# Side-chain replacements in a nanobody against a Pleurotus A/B barrel protein

The starting design was a 113-residue nanobody set against a stress-response A/B barrel domain-containing protein from Pleurotus ostreatus. All structures were predicted, and every binding outcome was computed from them rather than measured.

Target: MTYIHFALSKFKPEVDAAAKDAIFQKAGELVKQLDVPGLIRVHAGPPADPTYAGGYEFALTAEFEDIRGFQAYLPHPAHIKLLKLTKGLTIPSSLISYQIDTSKKVAAKL

Starting nanobody, numbered sequentially like the target: DVQLQASGGGSVQAGGSLRLSCVASQNISSFTTLGWYRQVPGSQRERVALIVLDFTLYAGSVEGRFTISRDNAKNSIYLQMNNLKPEDSAVYYCRAGRGKAYWGQGTQVTVSS

In silico complex, binder last:
């Protein structure tokens, strides 16, 4: 049973390809610094195929043993740096933050 | 249209230093990226250093040796290159981006053993 986090964003129109490459390189470095207890895996990057990505160009996924891992992730310095990395370059209203808790029964969702 | 004029290249011995300059024809504060790329014949241009709004990135091979900077009042971008190695020999291009990329003509850097 795991707790799976997704964060997706769209870049602003004035952000060019070089800026996107730089963000992905830096995001890749920062996710390696996440020494959060219970973190199983983490990835950040662009869509492999943008066809059905809805214009989203940045995604992070992180999988934890349970919600406590996710709660420890939120204030982690590497996560704070990831937030600062994208500040000003993404469209704020585009942010999707979405979690799946595989330990919960589906019918209880709001 | 944006014009970028790169200068400051030359020949140096390994361990030496050079400072590259790039003057833009427009206000550089309006760009999301300002940077330096380099190319050897037969290869793709590679990113050397990039300013993206309020952060910078360097190629791993130059980190700690090269420093990118900007002077908005002079519409200029700089690359300070220290402890140069033969493998740093290339044509260096400045780049500015805002949705579209603009490139300078390049300046040759040659580092001899």

In the binder's CDR2, L50 lay against target A18, V52 against A19, L53 against G88 and L89, F55 against I23 and L85, and L57 against A22 and K26. In CDR1, T33 touched target A19 and T32 hydrogen-bonded to the backbone of target E14. CDR3 supplied a salt bridge from R95 to target D16 and a backbone hydrogen bond from G99 to target E14. Framework R47 hydrogen-bonded to target Q25.

Each round modified the incumbent, the best design up to that point.

## Round 1: V52D

The takeaway for V52D was that predicted binding deteriorated sharply. Valine had rested on target A19, and the variant could not be placed reliably. A carboxylate probably paid heavily for shedding water beside a methyl group.

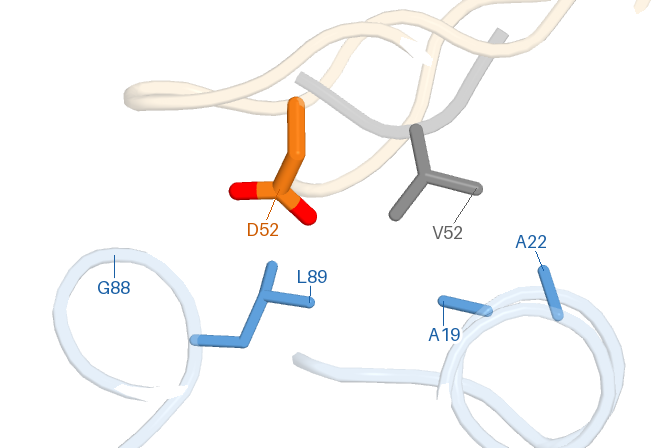
V52D near target A19, A22, G88 and L89, with the old side chain gray, the new one orange and target residues blue. Here and below, any dashes link polar atoms that lie close in one sampled model; the text goes by what most predictions agree on, which may be fewer bonds.

## Round 2: T33Y + L53R

Given T33Y + L53R, the variant was expected to fall far short of the incumbent. The original residues had touched target A19 and G88/L89, respectively, and no dependable pose remained. Crowding or misplaced charge could have been responsible.

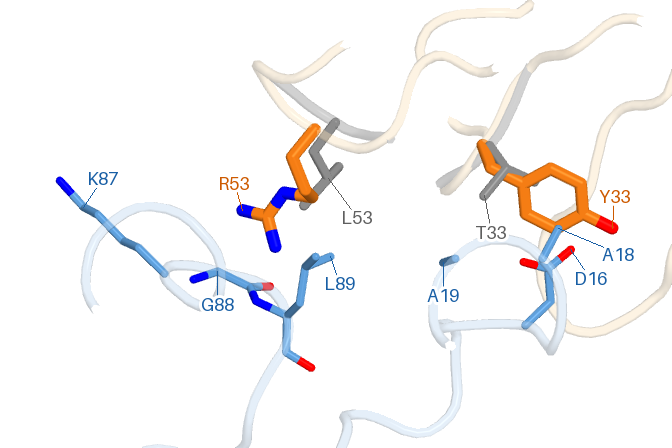
T33Y + L53R laid onto the earlier pose, near target A18, A19, G88 and L89.

## Round 3: F55N + G97F

F55N + G97F was predicted to be about neutral for binding and was not kept. The pose shifted. N55 traded the ring's contacts with target I23 and L85 for hydrogen bonds to the backbone of L85 and K87, while F97 leaned on target D16. Binder E63 gained a salt bridge to target K26, but the T33 and G99 contacts vanished, so gains and losses may have cancelled.

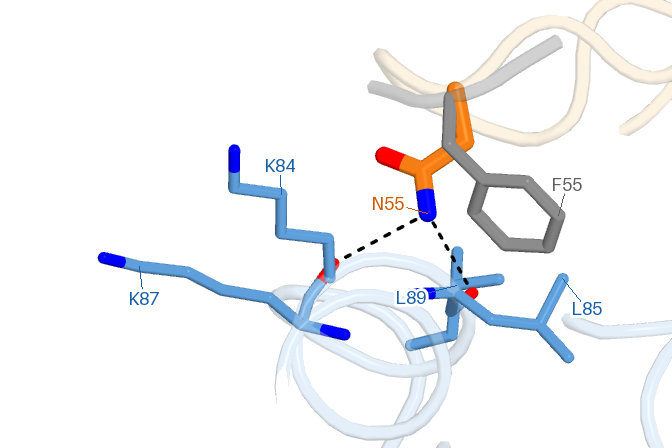
F55N, with the old binder laid onto the new pose, near target K84, L85, K87 and L89.

## Round 4: G97N + K100L

G97N + K100L was expected to lower affinity. Both original CDR3 residues had only grazed target D16, and the variant's placement was uncertain. Such faint contacts did not explain the decline.

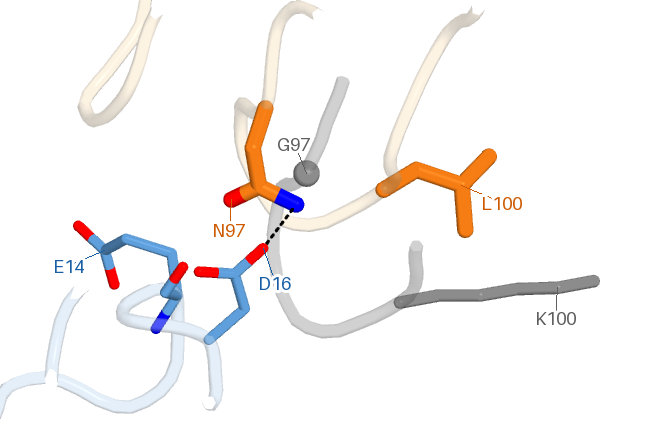
G97N + K100L near target E14 and D16.

## Round 5: L50W + L57G

For L50W + L57G, predicted binding deteriorated greatly. The leucines had covered target A18 and A22/K26 along one helix, and the variant found no convincing pose. Either the bulky tryptophan or the gap left by glycine could have spoiled the fit.

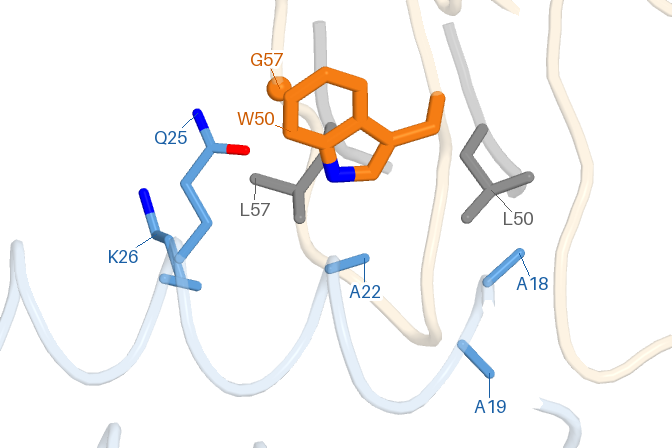
L50W + L57G near target A18, A19, A22, Q25 and K26.

## Round 6: L53G

Given L53G, the variant was expected to roughly equal the incumbent, which stayed. Glycine gave up the contacts with target G88 and L89 and made no lasting new ones, suggesting that leucine had contributed little there.

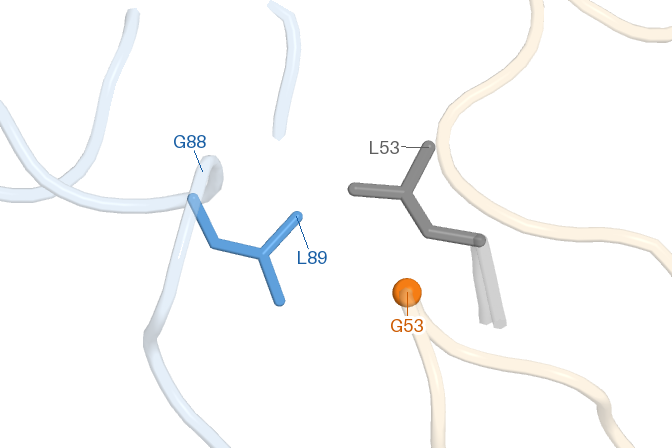
L53G beside target G88 and L89.

## Round 7: T33R

T33R was modelled as a much worse binder. Threonine had fitted against target A19, whereas the arginine variant had no trustworthy pose. Together with round 2, this suggested little room for a large side chain, even a positive one near target D16.

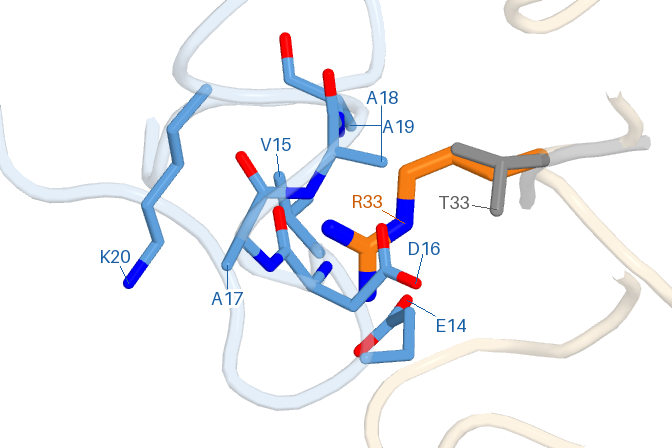
T33R laid onto the earlier pose, beside target E14 through K20.

## Round 8: T32I + L57V

T32I + L57V was expected to raise affinity substantially and became the incumbent. I32 kept contact with target E14 despite losing threonine's hydrogen bond. V57 met target A22 and Q25, where leucine had met A22 and K26. Binder F55 now reached target K26, and binder Y58 formed a backbone hydrogen bond to target Q25. The shorter valine may have let CDR2 settle closer to the helix, although neither replacement was tested alone.

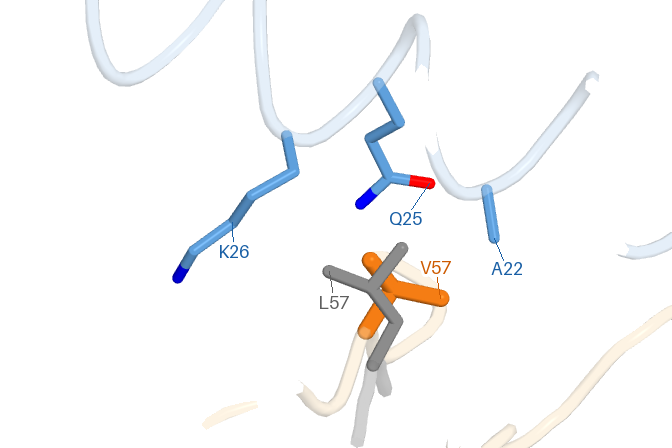
L57V beside target A22, Q25 and K26.

## Round 9: L53N

With L53N, predicted binding improved, and the replacement was carried forward. Leucine had simply touched target G88 and L89. Asparagine retained L89 and hydrogen-bonded to the backbone of target K84, L85 and K87, where a helix ends. Helix ends expose carbonyl groups, which plausibly made an amide more useful than a hydrocarbon. Binder I32 also gained target V15 and L89, while binder V52 exchanged target L89 for I23.

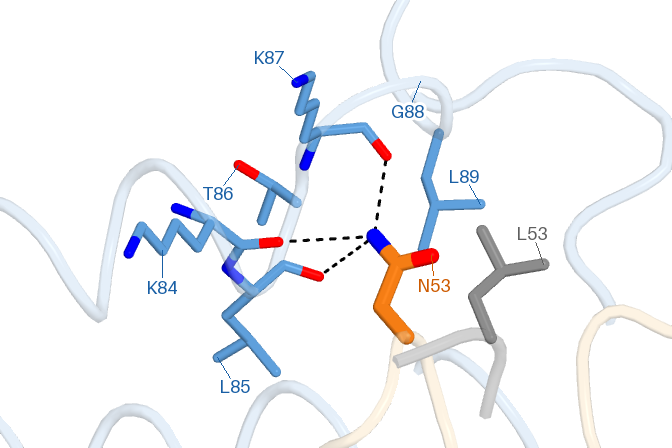
L53N beside target K84 through L89.

## Round 10: T56I + R98G

Given T56I + R98G, the variant was expected to fall short of the incumbent. I56 preserved the backbone hydrogen bond to target K26. G98 lost arginine's salt bridge and close contact with target E14, and binder I32 lost target L89. The missing charge pair was the likelier cause, though it was not isolated.

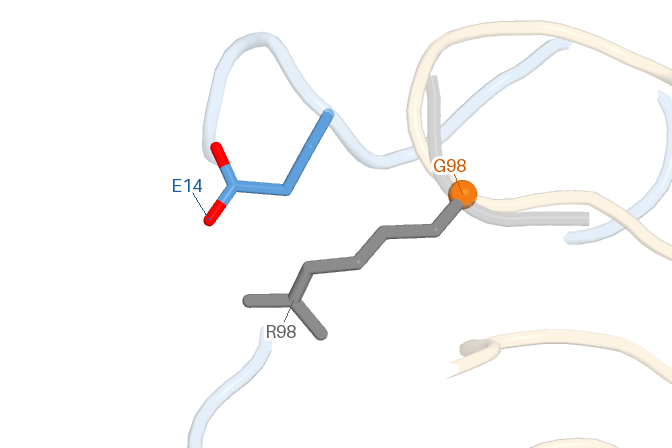
R98G beside target E14.

## Round 11: N53F + F55T

N53F + F55T was predicted to be a far weaker binder. F53 touched target G88 and L89 but could not reproduce asparagine's hydrogen bonds. T55 kept only target L85, whereas the incumbent's ring also met K26, K81 and K84. Binder T56 lost its backbone hydrogen bond as well, and new contacts from binder R47 and V52 apparently did not compensate.

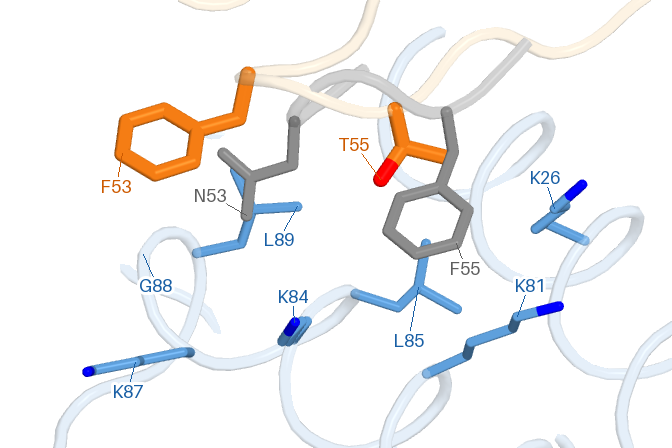
N53F + F55T near target K26, K81, K84, L85 and L89.

## Round 12: I32S + V57F

I32S + V57F was expected to lower affinity considerably. S32 retained target L89 but lost E14 and V15, and F57 retained target A22 and K26 but lost Q25. Binder R47 lost its polar links to target D21 and Q25, while binder Y37 gained a hydrogen bond to target D16. A smaller residue at one site and a larger one at the other may have tilted the binder.

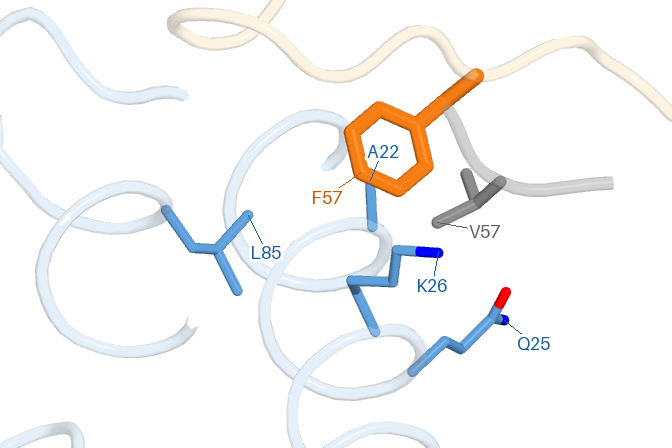
V57F near target A22, Q25, K26 and L85.

## Round 13: T56D

For T56D, predicted binding held about steady, and the incumbent remained. Aspartate made the same hydrogen bond to target K26 as threonine. That bond used the binder's backbone, which probably explained why the side chain mattered little.

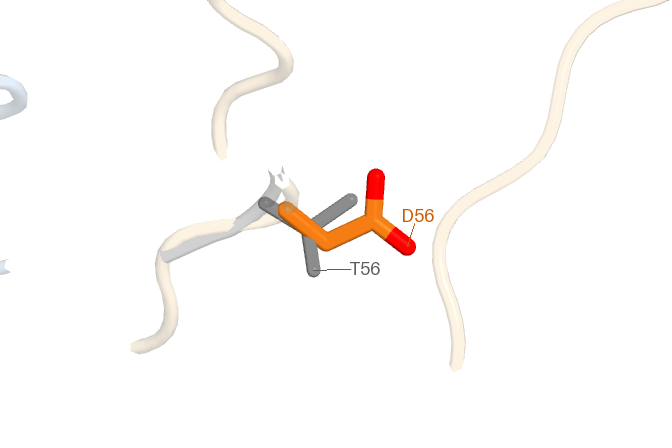
T56D, with no target residue close enough to be drawn.

## Round 14: N53G + V57L

Given N53G + V57L, the variant was expected to trail the incumbent badly. Glycine abandoned the hydrogen bonds to the target's helix end. L57 touched target A22 and Q25 but not K26, and the backbone hydrogen bonds from binder T56 and Y58 disappeared. This fitted the idea that leucine held CDR2 away from the helix, although the losses at position 53 confounded the comparison.

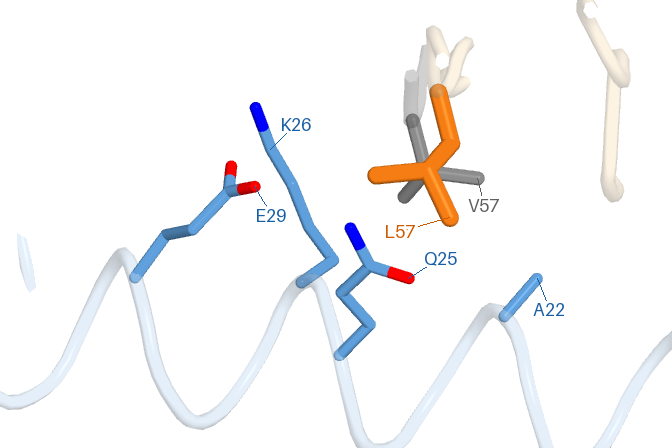
V57L near target A22, Q25, K26 and E29.

## Round 15: R95E + R98H

R95E + R98H was modelled as a weaker binder. E95 put a negative charge beside target D16, where arginine had formed a salt bridge. H98 still touched target E14 but no longer paired with its charge. Both replacements plausibly made CDR3 a poorer match for this acidic loop.

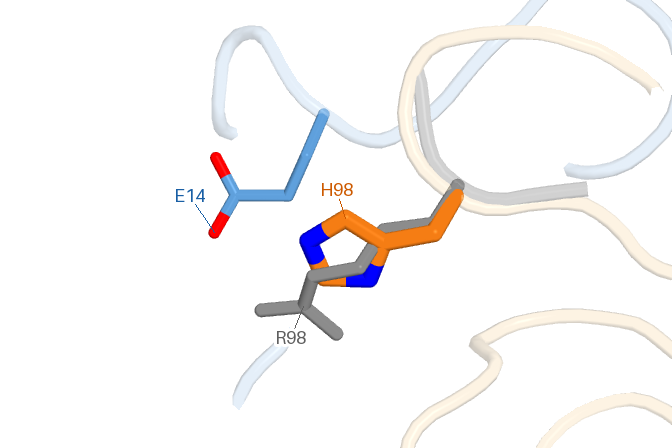
R98H beside target E14.

## Round 16: F55R

F55R was expected to lower affinity steeply. Arginine kept target L85 but lost K26, K81 and K84, and binder N53 lost its hydrogen bond to target K84. Lysines offer hydrocarbon stems that a ring can lie against, but their charged tips probably repelled arginine.

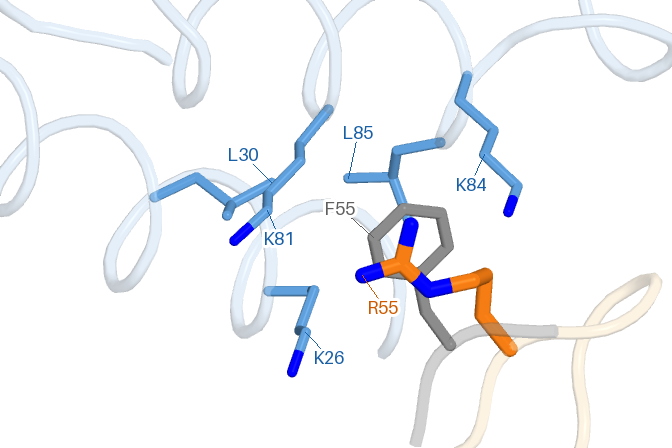
F55R among target K26, L30, K81, K84 and L85.

## Round 17: R95K + G97L

With R95K + G97L, predicted binding deteriorated markedly. K95 preserved the salt bridge to target D16, and L97 pressed against D16 where glycine had made no stable contact. Binder G99 lost its backbone hydrogen bond to target E14, and binder I32 lost target V15. The G99 bond had also disappeared with F97, hinting that bulk here displaced CDR3, though that earlier, repositioned variant had come out about even.

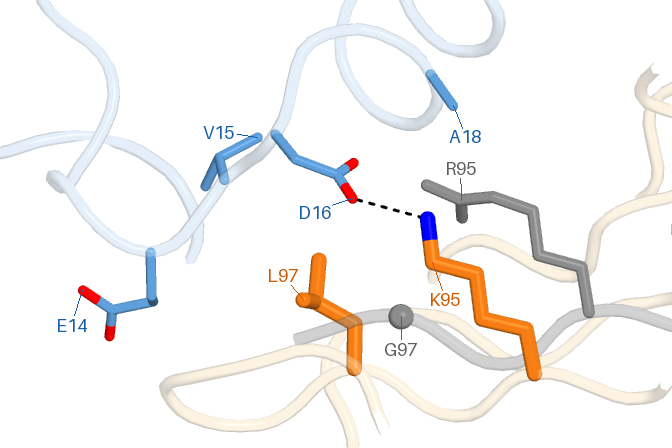
R95K + G97L near target E14, V15, D16 and A18.

## Round 18: F55I + R95A

Given F55I + R95A, the variant was expected to bind less well than the incumbent. I55 retained target K26, K84 and L85 but missed K81, while A95 gave up the salt bridge to target D16. Isoleucine seemed a partial substitute for the ring, and either loss could have mattered.

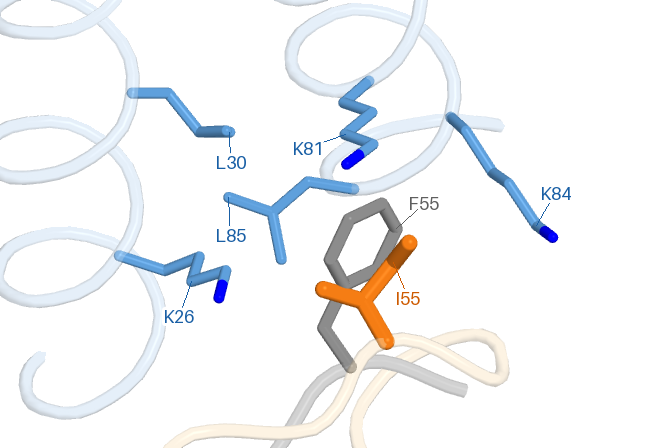
F55I among target K26, L30, K81, K84 and L85.

## Round 19: V52I + G97A

V52I + G97A was predicted to be a better binder and became the incumbent. Valine had touched target I23, and the longer isoleucine also reached A19 and L89. A97 merely brushed target D16. Binder R47 lost its salt bridge to target D21, and binder N53 lost its side contact with target L89. Fuller occupation of the nonpolar patch was the likelier benefit, but the pair was not separated.

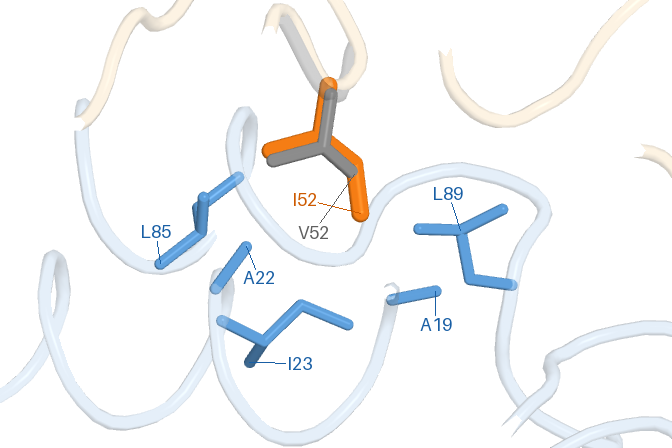
V52I among target A19, A22, I23, L85 and L89.

## The resulting design

The best design carried T32I + V52I + L53N + L57V + G97A. It was predicted to bind far better than the start, with a confidently modelled interface.

Final sequence: DVQLQASGGGSVQAGGSLRLSCVASQNISSFITLGWYRQVPGSQRERVALIINDFTVYAGSVEGRFTISRDNAKNSIYLQMNNLKPEDSAVYYCRAARGKAYWGQGTQVTVSS

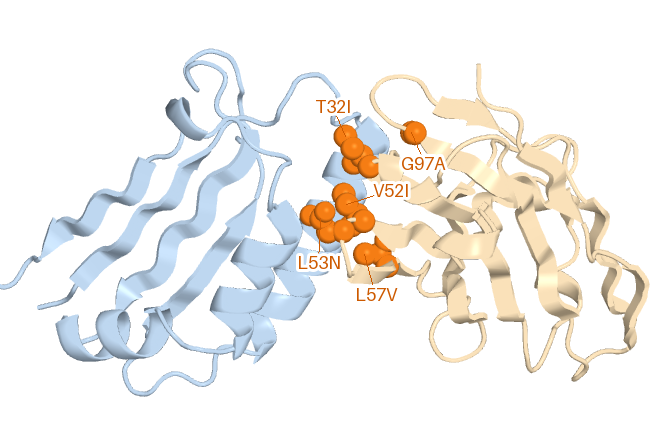
The final complex, with the target pale blue, the binder pale orange and the side chains that differ from the start as orange spheres.

## What this target wants from a binder

The predictions favored a closely fitted CDR2. That meant isoleucine at binder position 52 against target A19, I23 and L89, and asparagine at 53 for the backbone of target K84, L85 and K87. Phenylalanine at 55 suited target L85 and the surrounding lysines. A compact valine at 57 accompanied backbone hydrogen bonds from binder 56 and 58 to target K26 and Q25, with framework R47 also holding Q25.

Around the target's acidic loop, the favored design placed isoleucine at 32 against E14 and V15, and arginines at 95 and 98 against D16 and E14. A small residue at 97 went with an intact backbone bond from binder G99. Support for positions 32, 57, 95, 97 and 98, and for isoleucine at 52, came only from paired replacements.

The clearest things to avoid in the models were aspartate at binder position 52, arginine at 55 and a large side chain at 33. Paired replacements also argued against a bulky residue at 57 and against removing the positive charges that faced target E14 and D16.